A phenylalanine on a helix, flanked by acidic side chains and lying beside a β-strand, marked the site where a nanobody was modelled against a bacterial DUF503 family protein.

Target sequence: MDDIRVTTGMLVLDLRLPHATSLKERRQELRSLLDRLRRLEFAAAQVGPADLQQRAFVAVSTVSGAPAQLEERLDQAEALAFGTAFEVSVLRRETGVWSGPSAW

Starting nanobody: EVQLVESGGGLVQAGGSLRLSCAASGFTVSSYKMYWYRQAPGKQRVVVASISRSGTMVVSNSVKGRFTISRDNAKNTVYLQMNSLKPEDTAVYYCARGGSPVDDVIAHWGQGTQVTVSS

Every structure and binding outcome here was computed, and nothing was measured. Residues are numbered sequentially along each chain, not by an antibody scheme.

In the starting model, the nanobody's framework residues Y37, R45 and V47 hydrogen-bonded to the target strand spanning V88 to V90. Binder V47, V58 and N61 gathered around the phenylalanine, target F82. CDR1 faced target D75 and E78, while CDR3 reached target V90, R92 and R93. Each candidate carried one substitution in the nanobody and was compared with the template, meaning the best design up to that point.

## Candidate 1: R53G

The R53G variant was predicted to bind far more weakly than the template. R53, in CDR2, had only grazed target E71, yet with glycine the nanobody could not be placed reliably. Losing a positive charge near the acidic helix may have mattered, as may the added loop flexibility.

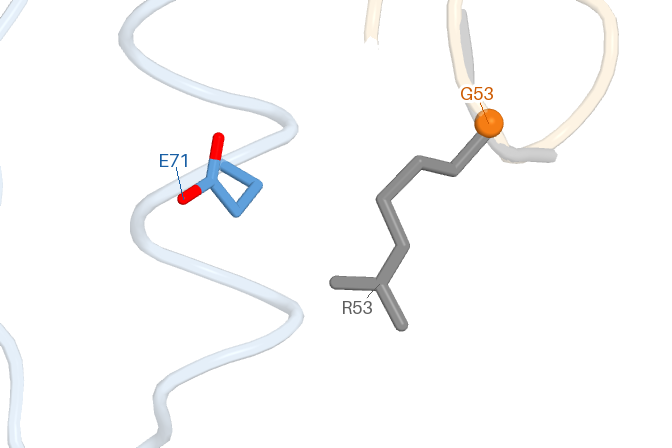
R53G beside target E71, with the old side chain in gray, the new residue in orange and target residues in blue. Each close-up shows one of several predicted models, with close polar atoms joined by dashes; the discussion ignores those that don't recur across predictions.

## Candidate 2: V58L

With V58L, predicted binding deteriorated sharply relative to the template. V58 in CDR2 had rested against target A79 and F82, and the leucine variant gave no dependable complex. Both side chains are hydrophobic, so the difficulty was probably shape, with the longer leucine fitting poorly where a compact valine had sat.

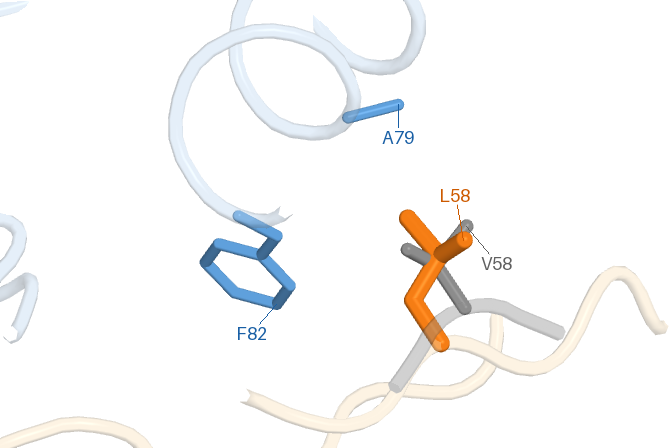
V58L with target A79 and F82.

## Candidate 3: Y35F

Versus the template, Y35F was expected to bind much worse. Y35 in CDR1 had lain against target E78 and hydrogen-bonded to it, whereas phenylalanine left the binding mode uncertain. The two side chains differ only by a hydroxyl, which suggested that this hydrogen bond was an important anchor.

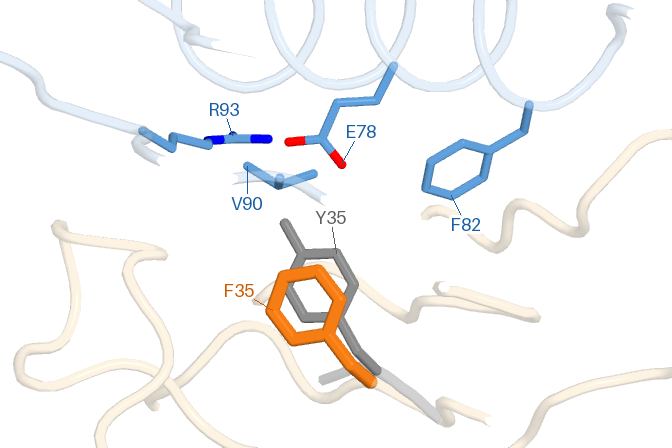
Y35F among target E78, F82, V90 and R93.

## Candidate 4: G98D

For this nanobody, G98D helped predicted binding. Neither glycine nor aspartate at this CDR3 position kept a steady contact with the target, so the contacts did not explain the gain. Replacing a flexible glycine may have steadied the loop. The G98D variant became the template.

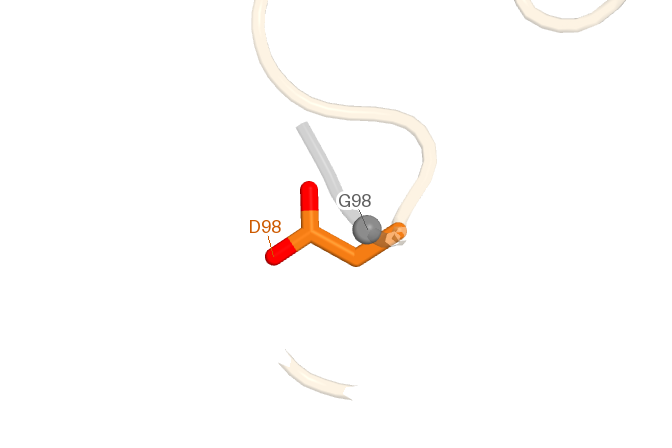
G98D, with no target residue near enough to be drawn.

## Candidate 5: S52Y

The S52Y variant showed far weaker computed binding than the template. The small S52 of CDR2 had just brushed target D75, and with tyrosine no convincing arrangement of the two proteins emerged. There was probably too little room beside the helix for an aromatic ring.

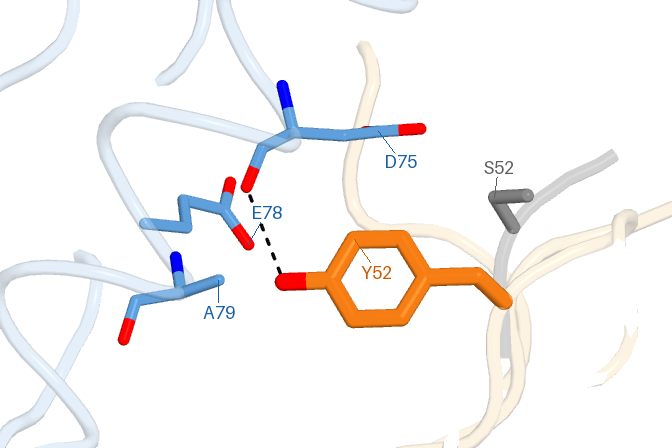
S52Y near target D75, E78 and A79.

## Candidate 6: R53K

With R53K, modelled binding improved over the template. In the template carrying D98, binder R53 formed a salt bridge with target E71. Lysine kept that bridge and also packed against the glutamate, so its slimmer end may have fitted better while supplying the same charge. The template now carried G98D+R53K.

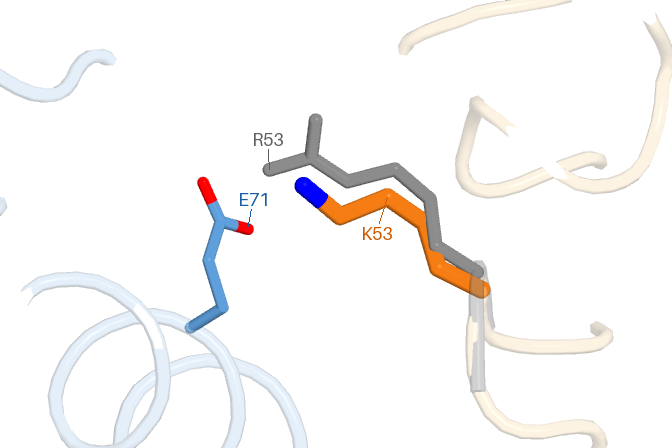
R53K next to target E71.

## Candidate 7: K53N

Against the template, K53N was predicted to bind far worse. The substitution removed the lysine that had paired with target E71, and the complex could no longer be modelled with confidence. Asparagine is short and neutral, so this result, like the one for glycine, pointed to a need for a long, positive side chain.

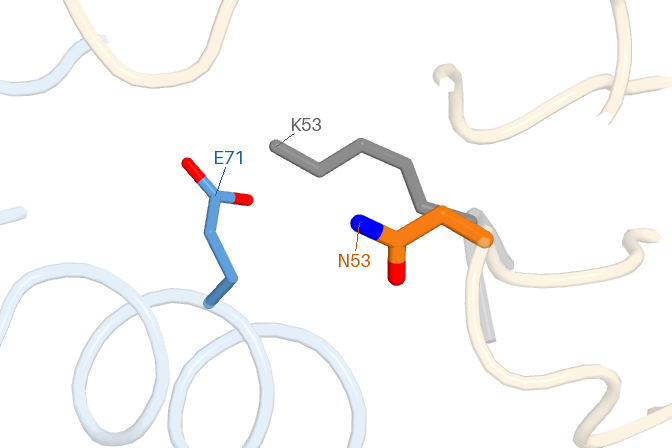
K53N next to target E71.

## Candidate 8: D98S

D98S greatly hindered predicted binding. In this template, binder D98 lightly touched target R93, while serine made no lasting contact. Serine may have been too short to reach the arginine or to support CDR3, although so faint a contact hardly accounted for the size of the loss.

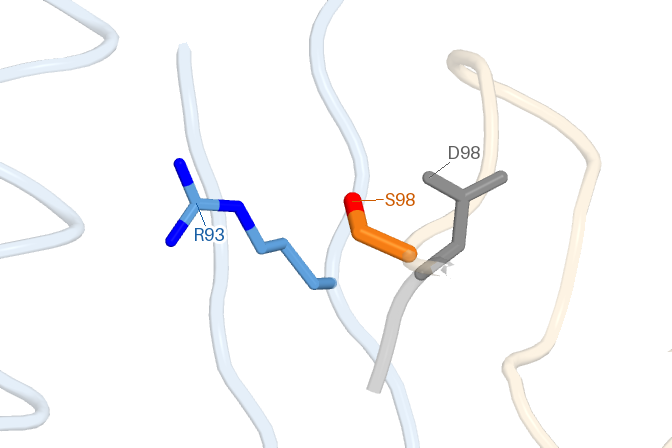
D98S with target R93.

## Candidate 9: I106S

The I106S variant was expected to bind more strongly than the template. This CDR3 position had no consistent target contact before or after, leaving the gain without a direct explanation. A small polar residue in place of a hydrophobic one may have let the loop settle differently. The substitution was kept, making the template G98D+R53K+I106S.

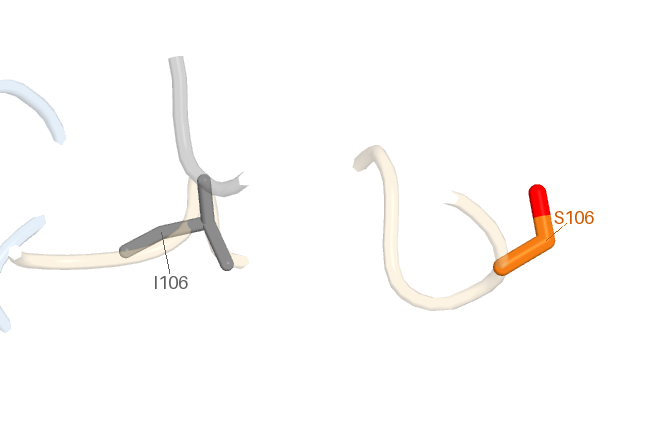
I106S, with the previous binder laid onto the new pose and no target residue close enough to be drawn.

## Candidate 10: M57P

With M57P, computed binding stayed about the same. Neither residue at this CDR2 position engaged the target steadily, even though the neighboring binder V58 lay in the interface. The backbone apparently tolerated proline's rigid ring, but without a gain the template kept M57.

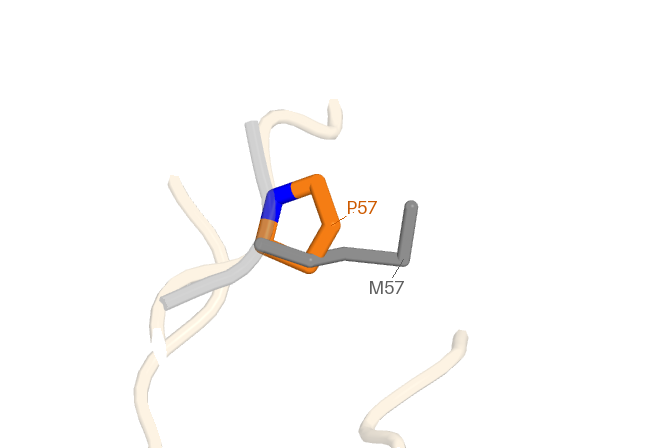
M57P, with no target residue within drawing range.

## Candidate 11: Y35R

Compared with the template, Y35R bound far worse in the prediction. Tyrosine had provided both packing and a hydrogen bond at target E78, and arginine yielded no trustworthy pose. Arginine can pair with glutamate, but a complementary charge seemed unable to replace a hydroxyl held in position by a rigid ring.

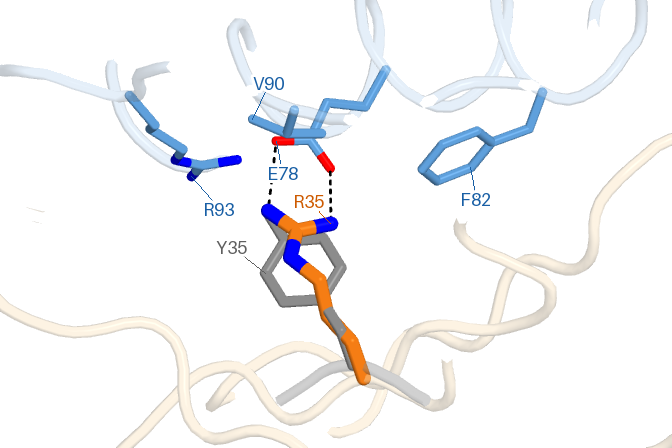
Y35R among target E78, F82, V90 and R93.

## Candidate 12: P101L

P101L was essentially neutral for predicted binding. P101 in CDR3 had only skimmed target L91. Leucine packed against that residue and formed backbone hydrogen bonds with target V90 and L91, plausibly helped by the amide hydrogen that proline lacks. The added contacts brought no clear benefit, perhaps because the loop also lost rigidity, and P101 stayed in the template.

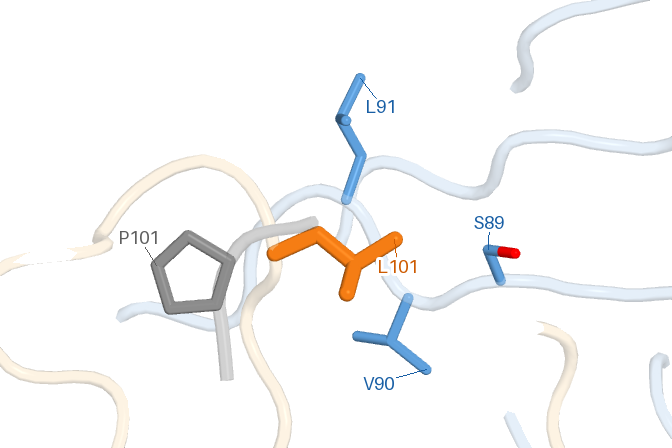
P101L alongside target S89, V90 and L91.

## Candidate 13: D98Q

The D98Q variant was predicted to bind on par with the template. Aspartate had made glancing contact with target R93, and glutamine did so with both target E71 and R93. A negative charge therefore seemed unnecessary. Since glycine and serine each fared worse than aspartate, a somewhat longer polar side chain may have been what counted. The template retained D98.

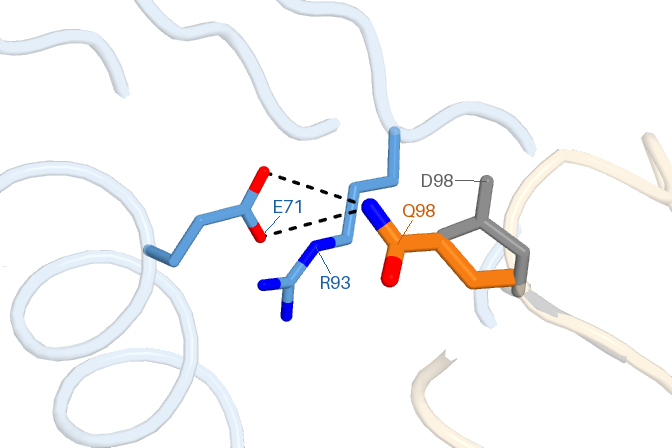
D98Q with target E71 and R93.

## Candidate 14: S50L

With S50L, expected binding fell far below that of the template. S50 in CDR2 had sat at the edge of target F82, and with leucine the nanobody found no well-defined position. A hydrophobic side chain can suit an aromatic neighbor, but here it probably crowded a ring already covered by binder V47 and V58.

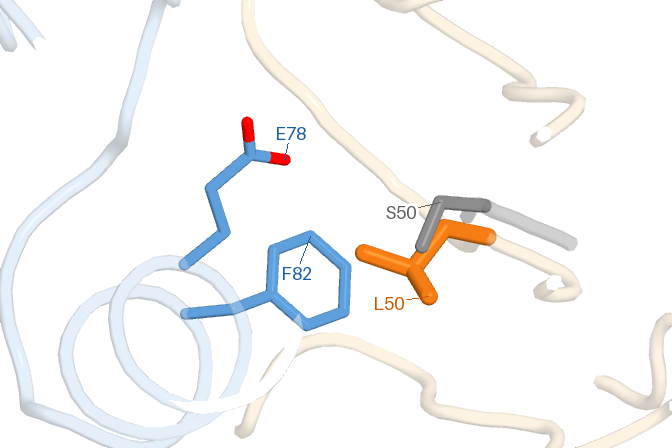
S50L near target E78 and F82.

## Candidate 15: V59W

Versus the template, V59W was computed to bind much worse. Valine and tryptophan at this CDR2 position both made only marginal contact with target F82, so the contacts offered no explanation. The large indole may have disturbed the nanobody segment that presented V58 and N61 to the target.

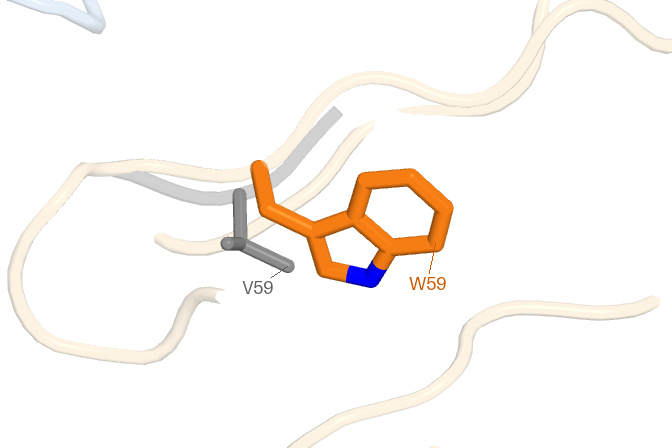
V59W, with no target residue close enough to be shown.

## Candidate 16: Y35K

For this nanobody, Y35K severely hindered modelled binding. The tyrosine that had bonded to target E78 was gone, and no reliable complex was obtained. Phenylalanine had offered a ring without the hydroxyl, and arginine and lysine offered hydrogen-bond donors without the ring. Together they implied that the position needed both features.

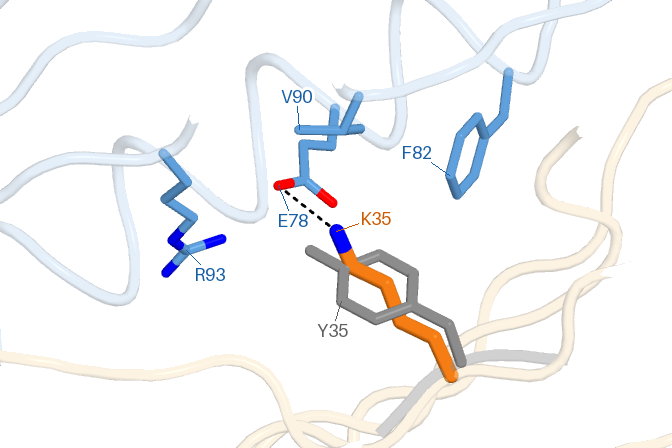
Y35K among target E78, F82, V90 and R93.

## Candidate 17: S52H

The S52H variant was expected to bind far more weakly than the template. Serine had been in slight contact with target D75, while histidine left the nanobody's placement unresolved. Histidine and tyrosine can both hydrogen-bond to aspartate, so their shared result more likely reflected bulk.

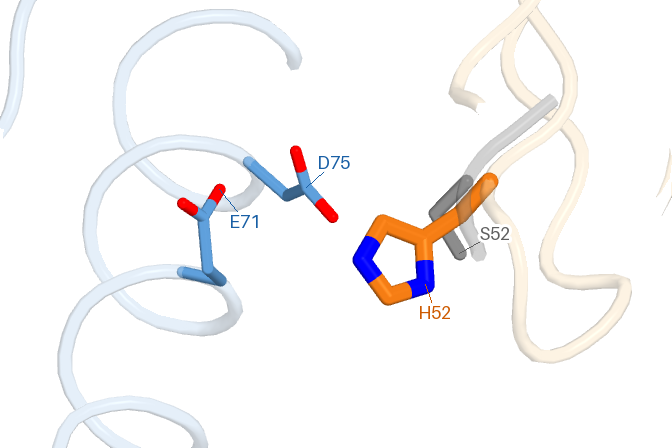
S52H near target E71 and D75.

## Candidate 18: K33Y

With K33Y, predicted binding deteriorated steeply. K33 in CDR1 had leaned on target D75 and formed salt bridges with target D75 and E78, despite lying near the positive target R93. Tyrosine could not supply those bridges and gave no credible pose. Attraction to the acidic pair apparently outweighed any repulsion from the arginine.

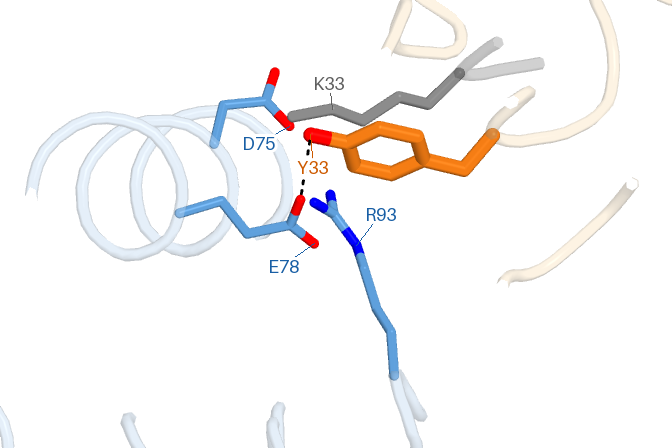
K33Y with target D75, E78 and R93.

## Candidate 19: K33P

Relative to the template, K33P was predicted to bind far worse. Proline also removed the charge that had bridged target D75 and E78, and the docking was again uncertain. It may have strained the CDR1 backbone too, but the lost salt bridges were the simplest explanation common to both substitutions.

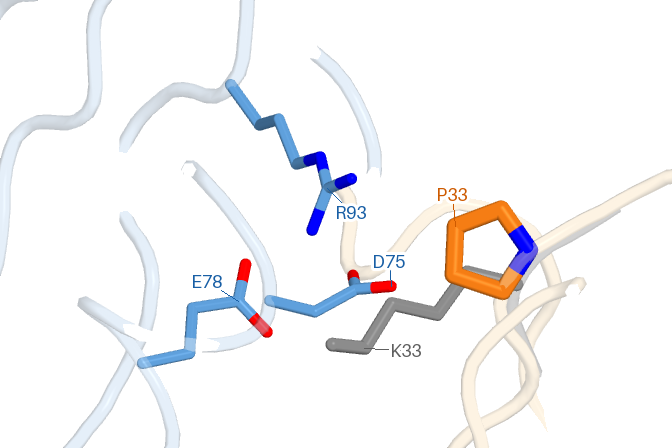
K33P with target D75, E78 and R93.

## The resulting design

The best design overall was G98D+R53K+I106S, from candidate 9. It was predicted to bind far better than the starting nanobody, and its interface was modelled with confidence.

Final nanobody: EVQLVESGGGLVQAGGSLRLSCAASGFTVSSYKMYWYRQAPGKQRVVVASISKSGTMVVSNSVKGRFTISRDNAKNTVYLQMNSLKPEDTAVYYCARDGSPVDDVSAHWGQGTQVTVSS

The CDR1 contacts, the packing around target F82 and the hydrogen bonds to the target strand all persisted from the start. CDR3 sat differently, with binder V102 against target L91, and binder D104 and V105 were no longer among the main contacts. Neither was the salt bridge from binder K53 to target E71, which made it a less certain feature than those of binder K33.

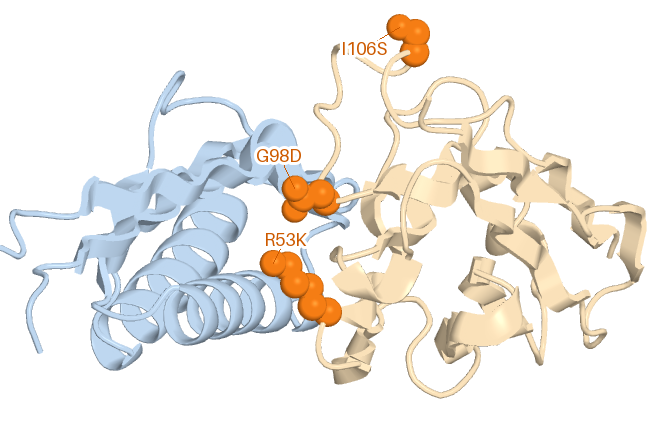
The whole final complex, with the target in pale blue, the nanobody in pale orange and the side chains of G98D+R53K+I106S as orange spheres.

## What the target wants from a binder

The predictions favored a binder that matched the acidic helix, fitted closely around target F82 and hydrogen-bonded along the adjacent strand. At the helix, this meant lysine at binder position 33 for target D75 and E78, tyrosine at 35 for target E78, and a positive residue at 53, preferably lysine, near target E71. Compact valines at binder positions 47 and 58 covered the phenylalanine, and binder N61 bonded to its backbone. Binder Y37 and the backbone of binder R45 and V47 held the strand, although these framework positions were never varied.

In CDR3, the predictions favored aspartate or glutamine at 98 and serine over isoleucine at 106, despite little or no direct contact. Proline at binder position 57 and leucine at 101 were tolerated without benefit. The changes to avoid, on this computed evidence, were removing the positive charge at binder position 33 or 53, replacing Y35, shrinking residue 98 to glycine or serine, and adding bulk at CDR2 positions 50, 52, 58 or 59.